# Two Helices Against a Tyrosine Edge: Changing a Minibinder for a BLUF Domain

An exposed tyrosine at the end of a strand is the most distinctive feature of this site, offering both an aromatic face and a hydroxyl group. The target is a BLUF domain-containing protein from Gammaproteobacteria; BLUF domains are flavin-binding sensors of blue light. The binder is a 63-residue minibinder. Everything below, structures and outcomes alike, was computed by a prediction model, and no experiment has tested it.

Target sequence: MAAGIEGPSDDMTAFEDYAPDALVRAAFCSEANFSSWADPRGVELEISRIMYPAPRLQADALAGGIFHYGNRYFLQCVEGPREAVEAIYRRNLDDVRHRNTELLVVEPIQQRMFPENTMNYVSMRRQLLELLDRHGIGEFDPYRITSGMLEEFLQMYAETHR

Starting binder: MSLEEEVKELVEEQSKIHKEKGGSPNNVREIADDKIEEKAGDDDEAIEKLKKIFKEYVKKLFQ

Computed backbone of the complex, before any changes:
Amino acid sequence: MAAGIEGPSDDMTAFEDYAPDALVRAAFCSEANFSSWADPRGVELEISRIMYPAPRLQADALAGGIFHYGNRYFLQCVEGPREAVEAIYRRNLDDVRHRNTELLVVEPIQQRMFPENTMNYVSMRRQLLELLDRHGIGEFDPYRITSGMLEEFLQMYAETHR
Amino acid sequence: MSLEEEVKELVEEQSKIHKEKGGSPNNVREIADDKIEEKAGDDDEAIEKLKKIFKEYVKKLFQ
Repeated sequence: MAAGIEGPSDDMTAFEDYAPDALVRAAFCSEANFSSWADPRGVELEISRIMYPAPRLQADALAGGIFHYGNRYFLQCVEGPREAVEAIYRRNLDDVRHRNTELLVVEPIQQRMFPENTMNYVSMRRQLLELLDRHGIGEFDPYRITSGMLEEFLQMYAETHR
Repeated sequence: MSLEEEVKELVEEQSKIHKEKGGSPNNVREIADDKIEEKAGDDDEAIEKLKKIFKEYVKKLFQ
């Protein structure tokens, strides 16, 4: 029997577990695609282009969360109705500024931690690296983040942002 | 270019983008804080000083 290597549609089946209007949280990560970046001045300009993509989706008015960039990787955590969160994830799959987008978790929630319908950049670089180091990960590598580690990070965020 | 000058340029450019796109001044400050921590390493005193300076500067730019 084959240990499944997931096909292109497996991420989409993760969202299908939830009704379109069910409140969910999804986390996903990706890698910067430097060859596609138009502005050589700095990574932060391209970060803003990923954070504020055009054209806007209707989903952007229904969902929000956090965004972090480090060590050529992006980590995003988005909350909202499943259909809106899935649409935001699909837009990120199609954005050439980053690549290898991987869905880390999709889970139901009872209440949003990020109640505004916007993305918030998270600067907790030192705390995030310390969390990863406690788990044997020597650099920011979001592909190795587990759901338990994500929960720890979100707890730290809530405590520092009251 | 000094770290302070580098962060100042970053904050000014990010503020223009965020004003145009309807983004929050808090995002500009958080992006700046990440750059400061990245470049200043373990120099906690420099980090705290620069974060304080640019927190106020971001507020000024969004007035």

## The site and the starting interface

The tyrosine is the target's Tyr121. Beside it lie Ser123 and a target helix carrying Glu44, Leu45, Ser48 and Arg49, with Tyr52 just beyond. In the starting model, binder helix 1 ran along the target helix through Leu10, Glu13, Gln14, Ile17 and His18. Binder helix 2 covered Tyr121 with Asn27, Glu30, Ile31 and Asp34, while its Lys35 formed a salt bridge with the target's Glu44.

## Helix 2, from its far end to the tyrosine

The first mutant was E38Q. Binder Glu38 sat near the end of helix 2, resting against the target's Arg125. In terms of binding the target, the change presumably made the binder about on par with the working design, which stayed as it was. Gln38 kept only a marginal contact with Arg125. The likely reason is that the original contact contributed little, so losing the negative charge cost little.

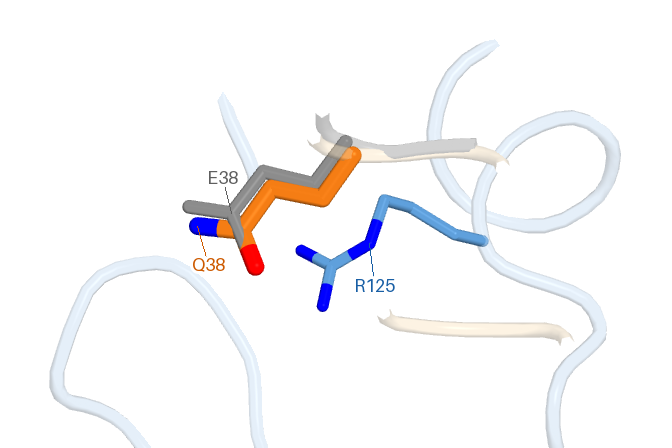
Close-up of E38Q, with the old side chain in gray, the new one in orange and the target's Arg125 in blue. The close-ups each come from a single predicted structure, whose polar contacts are dashed; the text goes by what most predictions agree on, which may be fewer bonds.

Next came I31S, in the middle of helix 2. Binder Ile31 lay against the target's Glu44 and Tyr121. This change seemed, by prediction, to hurt binding badly, and it was not kept. The model gave no dependable placement for Ser31, so its new contacts cannot be read. Serine is small and polar, and probably could not replace the greasy surface that isoleucine offered the tyrosine ring.

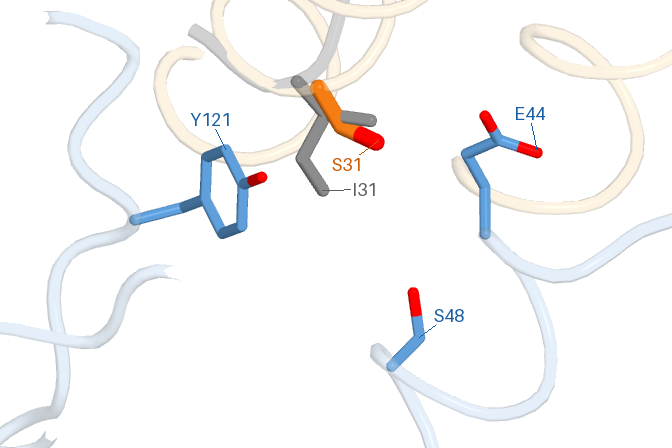
Close-up of I31S, with the target's Glu44, Ser48 and Tyr121.

The double mutant N27M + E37K altered two polar residues of helix 2. The side chain of binder Asn27 hydrogen-bonded to the target's Tyr52 and to the backbone of Met119 and Tyr121, and also lay against Tyr121. That of binder Glu37 hydrogen-bonded to the backbone of Arg126. Judged against the working design, the pair conferred much diminished predicted binding, and the design was left unchanged. Neither new side chain was placed reliably. Methionine cannot make asparagine's side-chain hydrogen bonds, which may matter here, but the two changes came together and the blame cannot be divided.

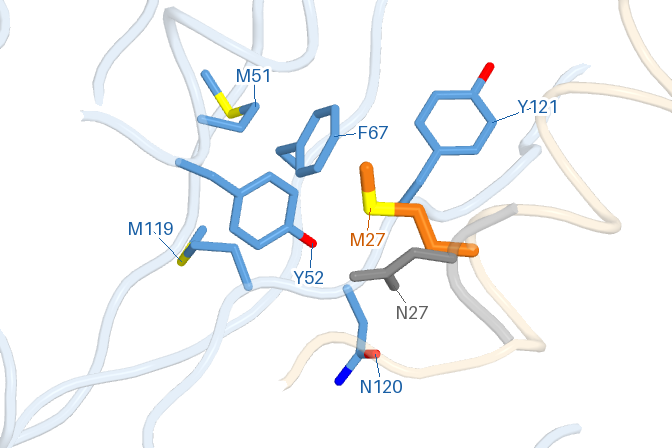
Close-up of N27M, with the target's Met51, Tyr52, Phe67, Met119, Asn120 and Tyr121.

## Helix 1 along the target helix

Q14N shortened a side chain in the middle of helix 1 while keeping its amide. Binder Gln14 touched the target's Glu44, hydrogen-bonded to that residue's backbone, and hydrogen-bonded to Ser48. The mutant was scored against the working design and its predicted binding was judged better, so Asn14 was carried forward. Asn14 kept the bond to Ser48 and now lay against Leu45. Nearby, binder Leu10 also reached Leu45, Glu13 touched Arg41, and His18 hydrogen-bonded to Ser48, while contacts from Glu38 and Gly41 at the far end were lost. A shorter amide may simply fit better between the helices, though the mixed gains and losses do not prove it.

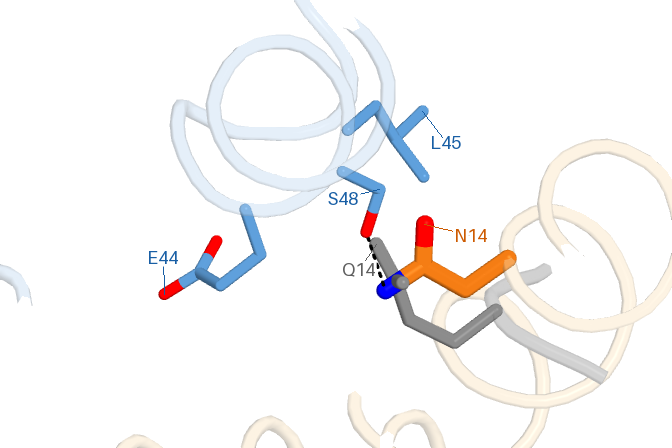
Close-up of Q14N, with the target's Glu44, Leu45 and Ser48.

N14Y + I17L then changed two neighbors on the same helix. Binder Asn14 had its contacts with Leu45 and Ser48; binder Ile17 lay against Leu45, Ser48 and Arg49. For this mutant, predicted affinity relative to the working design fell sharply, and both changes were dropped. Neither new residue had a trustworthy position. Tyrosine is much bulkier than asparagine and may have crowded the helices, but this mutant alone cannot say which change did the harm.

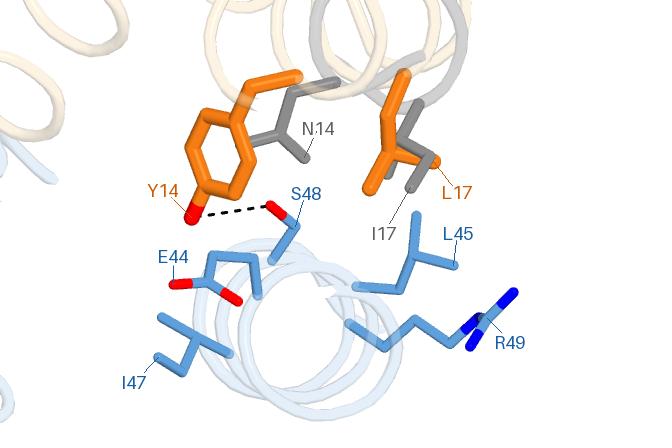
Close-up of N14Y + I17L, with the target's Glu44, Leu45, Ile47, Ser48 and Arg49.

L10A trimmed a side chain near the start of helix 1. Binder Leu10 covered the target's Glu44 and Leu45. Under this change the predicted affinity moved downward, a plain loss though not among the most severe, and Leu10 was retained. Ala10 still touched Glu44 but no longer reached Leu45. Asn14 gained a hydrogen bond to the backbone of Glu44, and Ile31 a contact with Ile47, evidently without making up the difference. The smaller hydrophobic surface is the likeliest cause.

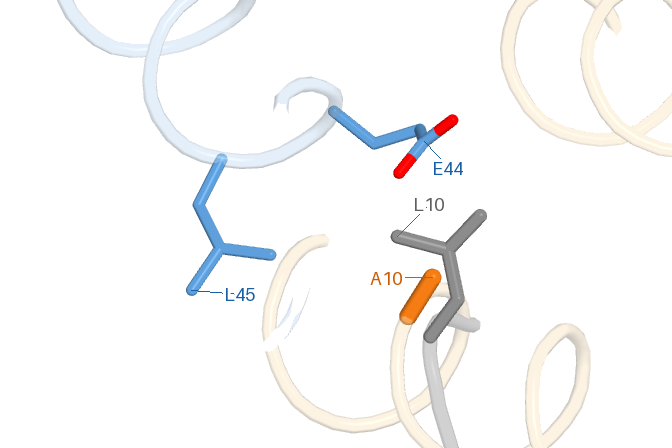
Close-up of L10A, with the target's Glu44 and Leu45.

## The charged partner, the aspartate and the serine

K35R swapped one positive residue for another on helix 2. Binder Lys35 lay against the target's Glu44 and formed a salt bridge with it. In terms of binding the target, the mutant was presumably about on par with the working design, which kept its lysine. Arg35 made the same contact and the same salt bridge. With the charge preserved, a level result is unsurprising.

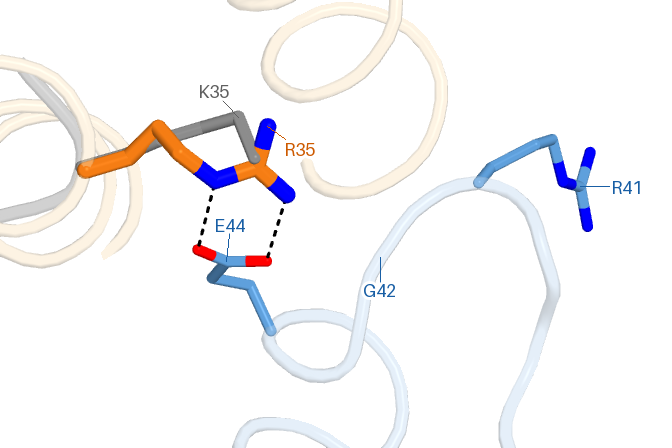
Close-up of K35R, with the target's Arg41, Gly42 and Glu44.

L10A + D34V brought back the alanine at position 10 and added a change on helix 2. Leu10 covered Glu44 and Leu45 as before; binder Asp34 touched the target's Tyr121 and Ser123 and hydrogen-bonded to Tyr121. The pair seemed, in the model, to hurt binding severely, and neither change was adopted. Ala10 now had no steady contact with the target. Val34 still touched Tyr121 and Ser123 but lost the hydrogen bond. Because L10A alone, in the same working design, had been less damaging, D34V appears to have added a cost of its own, probably because valine has no polar group to offer.

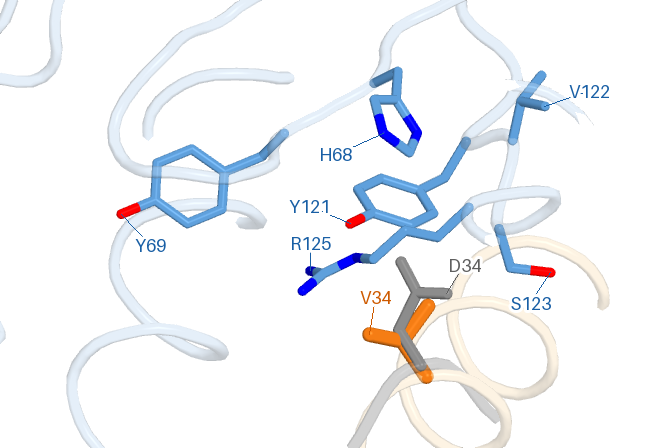
Close-up of D34V, with the target's His68, Tyr69, Tyr121, Val122, Ser123 and Arg125.

E30L replaced a charged residue of helix 2 with a hydrophobic one. Binder Glu30 touched the target's Tyr121 and Ser123, and its side chain hydrogen-bonded to Ser123, including its backbone. Judged against the working design, the change conferred improved predicted binding, and Leu30 was carried forward. Leu30 kept the contacts with Tyr121 and Ser123 but gave up the hydrogen bonds. Leucine probably suits the tyrosine's surface better, and avoids the cost of burying a charge.

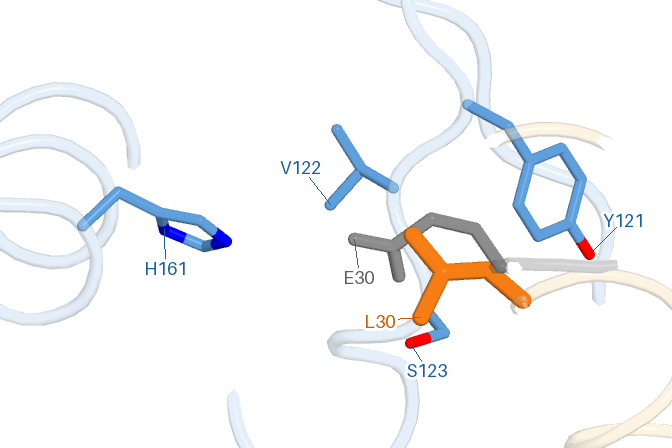
Close-up of E30L, with the target's Tyr121, Val122, Ser123 and His161.

## Hydrophobic residues between the helices

L10I returned to the start of helix 1 with a side chain of the same size but a different shape. Binder Leu10 still covered the target's Glu44 and Leu45. The mutant was scored against the working design and its predicted binding was judged about equivalent, so leucine stayed. Ile10 touched the same two residues. Several neighboring contacts shifted, some gained and some lost, with no clear net effect. Similar size and greasiness probably explain the tie.

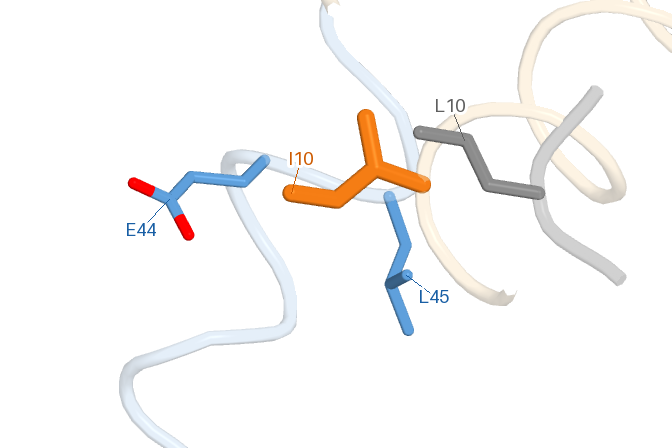
Close-up of L10I, with the target's Glu44 and Leu45.

I17F + I31M changed one isoleucine on each helix. Binder Ile17 lay against the target's Leu45, and binder Ile31 against Glu44 and Tyr121. For this mutant, predicted affinity relative to the working design rose, and both changes were carried forward. Phe17 now lay against Ser48, Arg49 and Tyr52; Met31 kept Glu44 and Tyr121 and added Ile47. Binder Glu9 also met Arg41, and Asp34 gained a hydrogen bond to Ser123. Larger side chains probably covered more of the target, but the credit belongs to the pair until the two are separated.

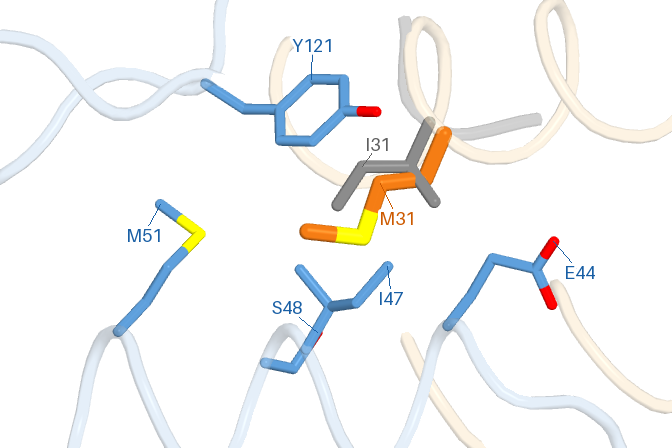
Close-up of I31M, with the target's Glu44, Ile47, Ser48, Met51 and Tyr121.

## The aspartate beside the tyrosine

D34A cut back the side chain at position 34. In the working design, binder Asp34 hydrogen-bonded to the target's Tyr121 and Ser123. Under this change the predicted affinity moved steeply downward, and the aspartate was kept. Ala34 had only a faint contact with Tyr121. The loss of both hydrogen bonds is the likely reason.

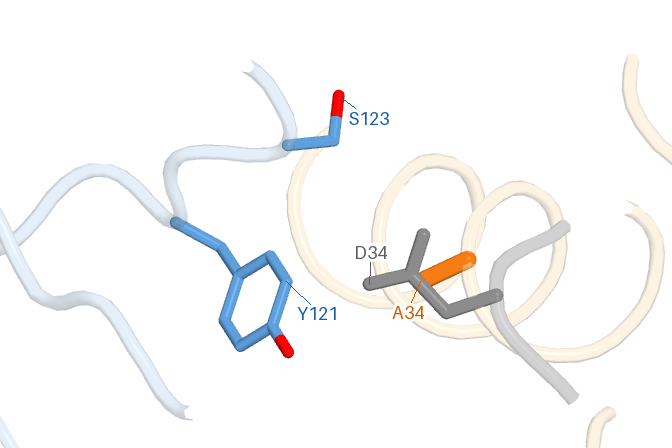
Close-up of D34A, with the target's Tyr121 and Ser123.

M31L tested a branched side chain against the methionine one turn earlier on helix 2. Binder Met31 lay against the target's Glu44, Ile47 and Tyr121. In terms of binding the target, the mutant was presumably about on par with the working design, which was not altered. Leu31 touched the same three residues. Either hydrophobic side chain seems able to fill this spot.

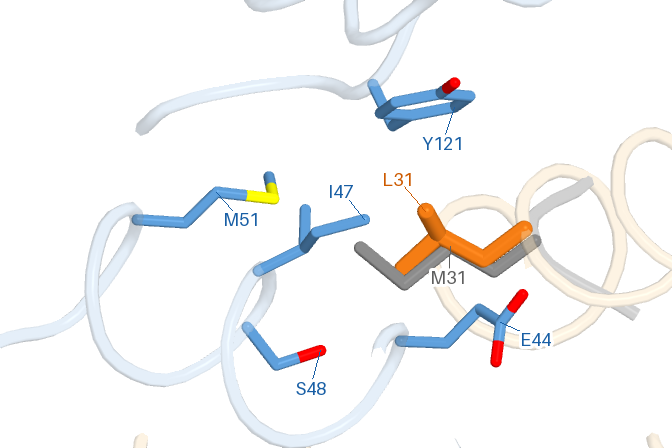
Close-up of M31L, with the target's Glu44, Ile47, Ser48, Met51 and Tyr121.

D34W placed a large aromatic where Asp34 made its hydrogen bonds to the target's Tyr121 and Ser123. The change seemed, by prediction, to hurt binding badly, and it was set aside. Trp34 had no reliable position in the model. Tryptophan is far larger than aspartate and carries no negative charge, so it probably neither fitted the space nor replaced the lost bonds.

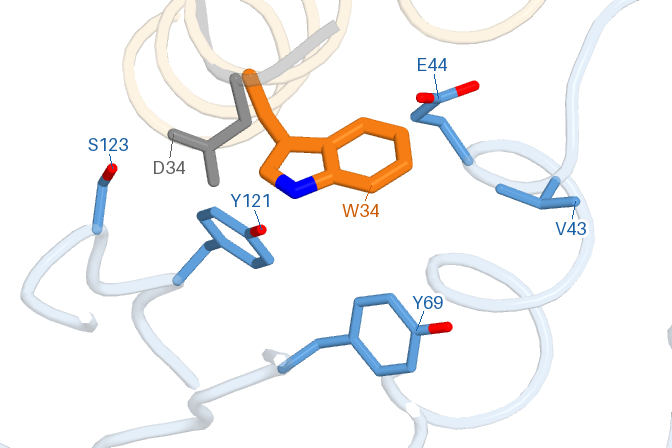
Close-up of D34W, with the variant laid onto the earlier design's pose and the target's Val43, Glu44, Tyr69, Tyr121 and Ser123.

## The outer and inner faces of helix 1

E13R reversed a charge on helix 1. Binder Glu13 touched the target's Arg41 and Leu45 and formed a salt bridge with Arg41. Judged against the working design, the change conferred essentially no difference in predicted binding, and Glu13 remained. Arg13 formed a salt bridge with the target's Asp39 instead. The target offers both charges here, so one ionic contact probably stood in for the other.

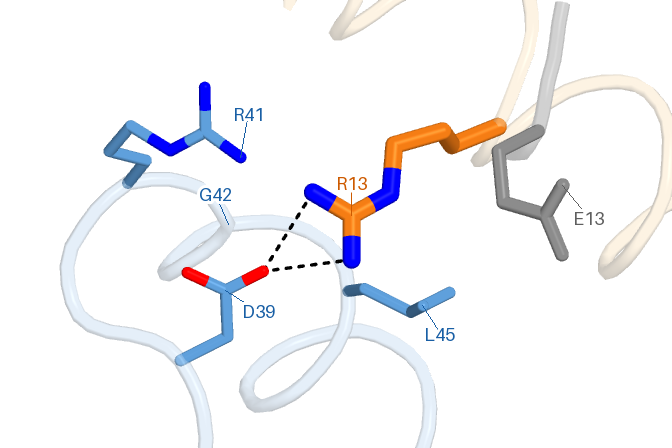
Close-up of E13R, with the target's Asp39, Arg41, Gly42 and Leu45.

N14F put a bulky aromatic at position 14 by itself. Binder Asn14 lay against the target's Leu45 and hydrogen-bonded to Ser48. The mutant was scored against the working design and its predicted binding was judged far worse, so Asn14 stayed. Phe14 touched Glu44 but lost both earlier partners, and binder Leu10 lost its contacts with Glu44 and Leu45. Phenylalanine cannot hydrogen-bond through its side chain, and its bulk may have disturbed the neighbors.

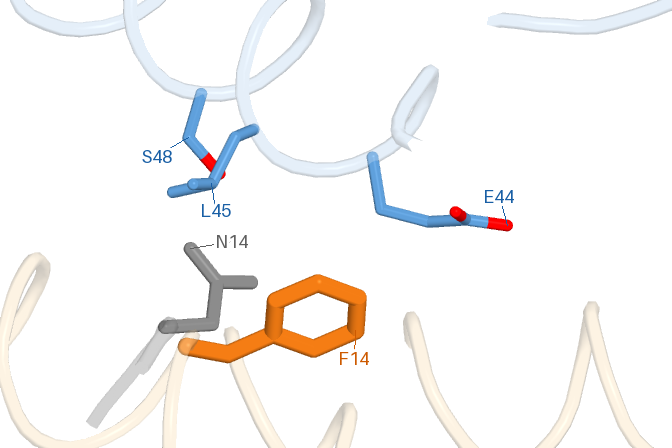
Close-up of N14F, with the target's Glu44, Leu45 and Ser48.

## The aspartate position with a tyrosine

D34Y offered a hydroxyl group on a large aromatic ring in place of Asp34, which hydrogen-bonded to the target's Tyr121 and Ser123. For this mutant, predicted affinity relative to the working design fell heavily, and the change was not kept. The binder adopted a different pose, with Tyr34 against the target's Glu44, Ile47, Tyr69 and Tyr121. Its bulk probably could not be accommodated in the original arrangement.

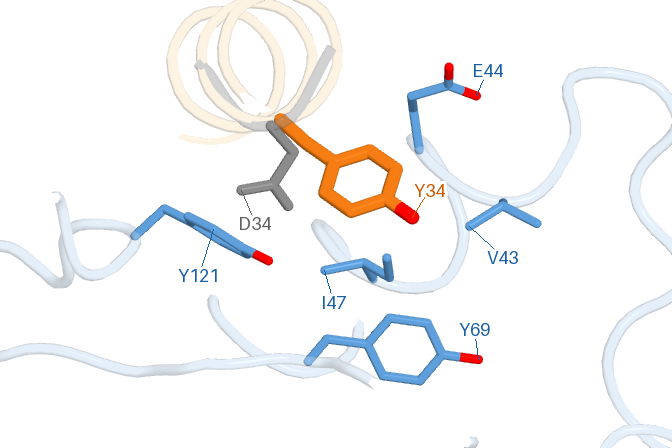
Close-up of D34Y, with the old binder laid onto the new pose and the target's Val43, Glu44, Ile47, Tyr69 and Tyr121.

## The resulting design

The best design overall was therefore the one carrying Q14N, E30L, I17F and I31M. It was predicted to bind far better than the starting binder, with a confidently modelled interface.

Final binder: MSLEEEVKELVEENSKFHKEKGGSPNNVRLMADDKIEEKAGDDDEAIEKLKKIFKEYVKKLFQ

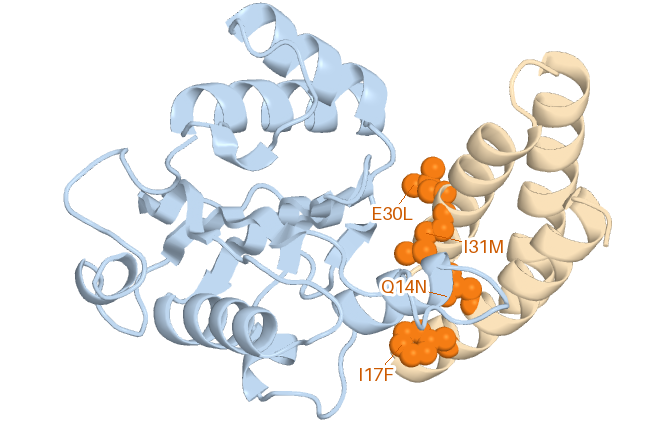
The whole final complex, with the target in pale blue, the binder in pale orange and the side chains that differ from the start as orange spheres.

## What this site wants from a binder

The predictions favor a binder that meets Tyr121 with both greasy and polar groups. Position 34 should stay aspartate: alanine, tryptophan and tyrosine each fared far worse there, and valine appeared harmful in combination. Its neighbors should be hydrophobic, with leucine at 30 and methionine or leucine at 31, where serine failed badly.

Along the target helix, position 10 wants a leucine or isoleucine to cover Glu44 and Leu45, since alanine was worse. Position 14 wants a small amide, asparagine over glutamine, and no large aromatic. Phenylalanine at 17 looks promising beside Ser48, Arg49 and Tyr52, but it was tested only together with I31M.

Charge matters according to its partner. Lysine and arginine served equally at 35, opposite Glu44; position 13 accepted either sign because the target has both Arg41 and Asp39 within reach. Position 38 tolerated losing its charge. Asn27 makes several hydrogen bonds and is prudent to keep, although its importance was never separated from that of Glu37. Above all, the predictions advise against bulk at positions 14 and 34, and against giving up the hydrogen bonds of Asp34.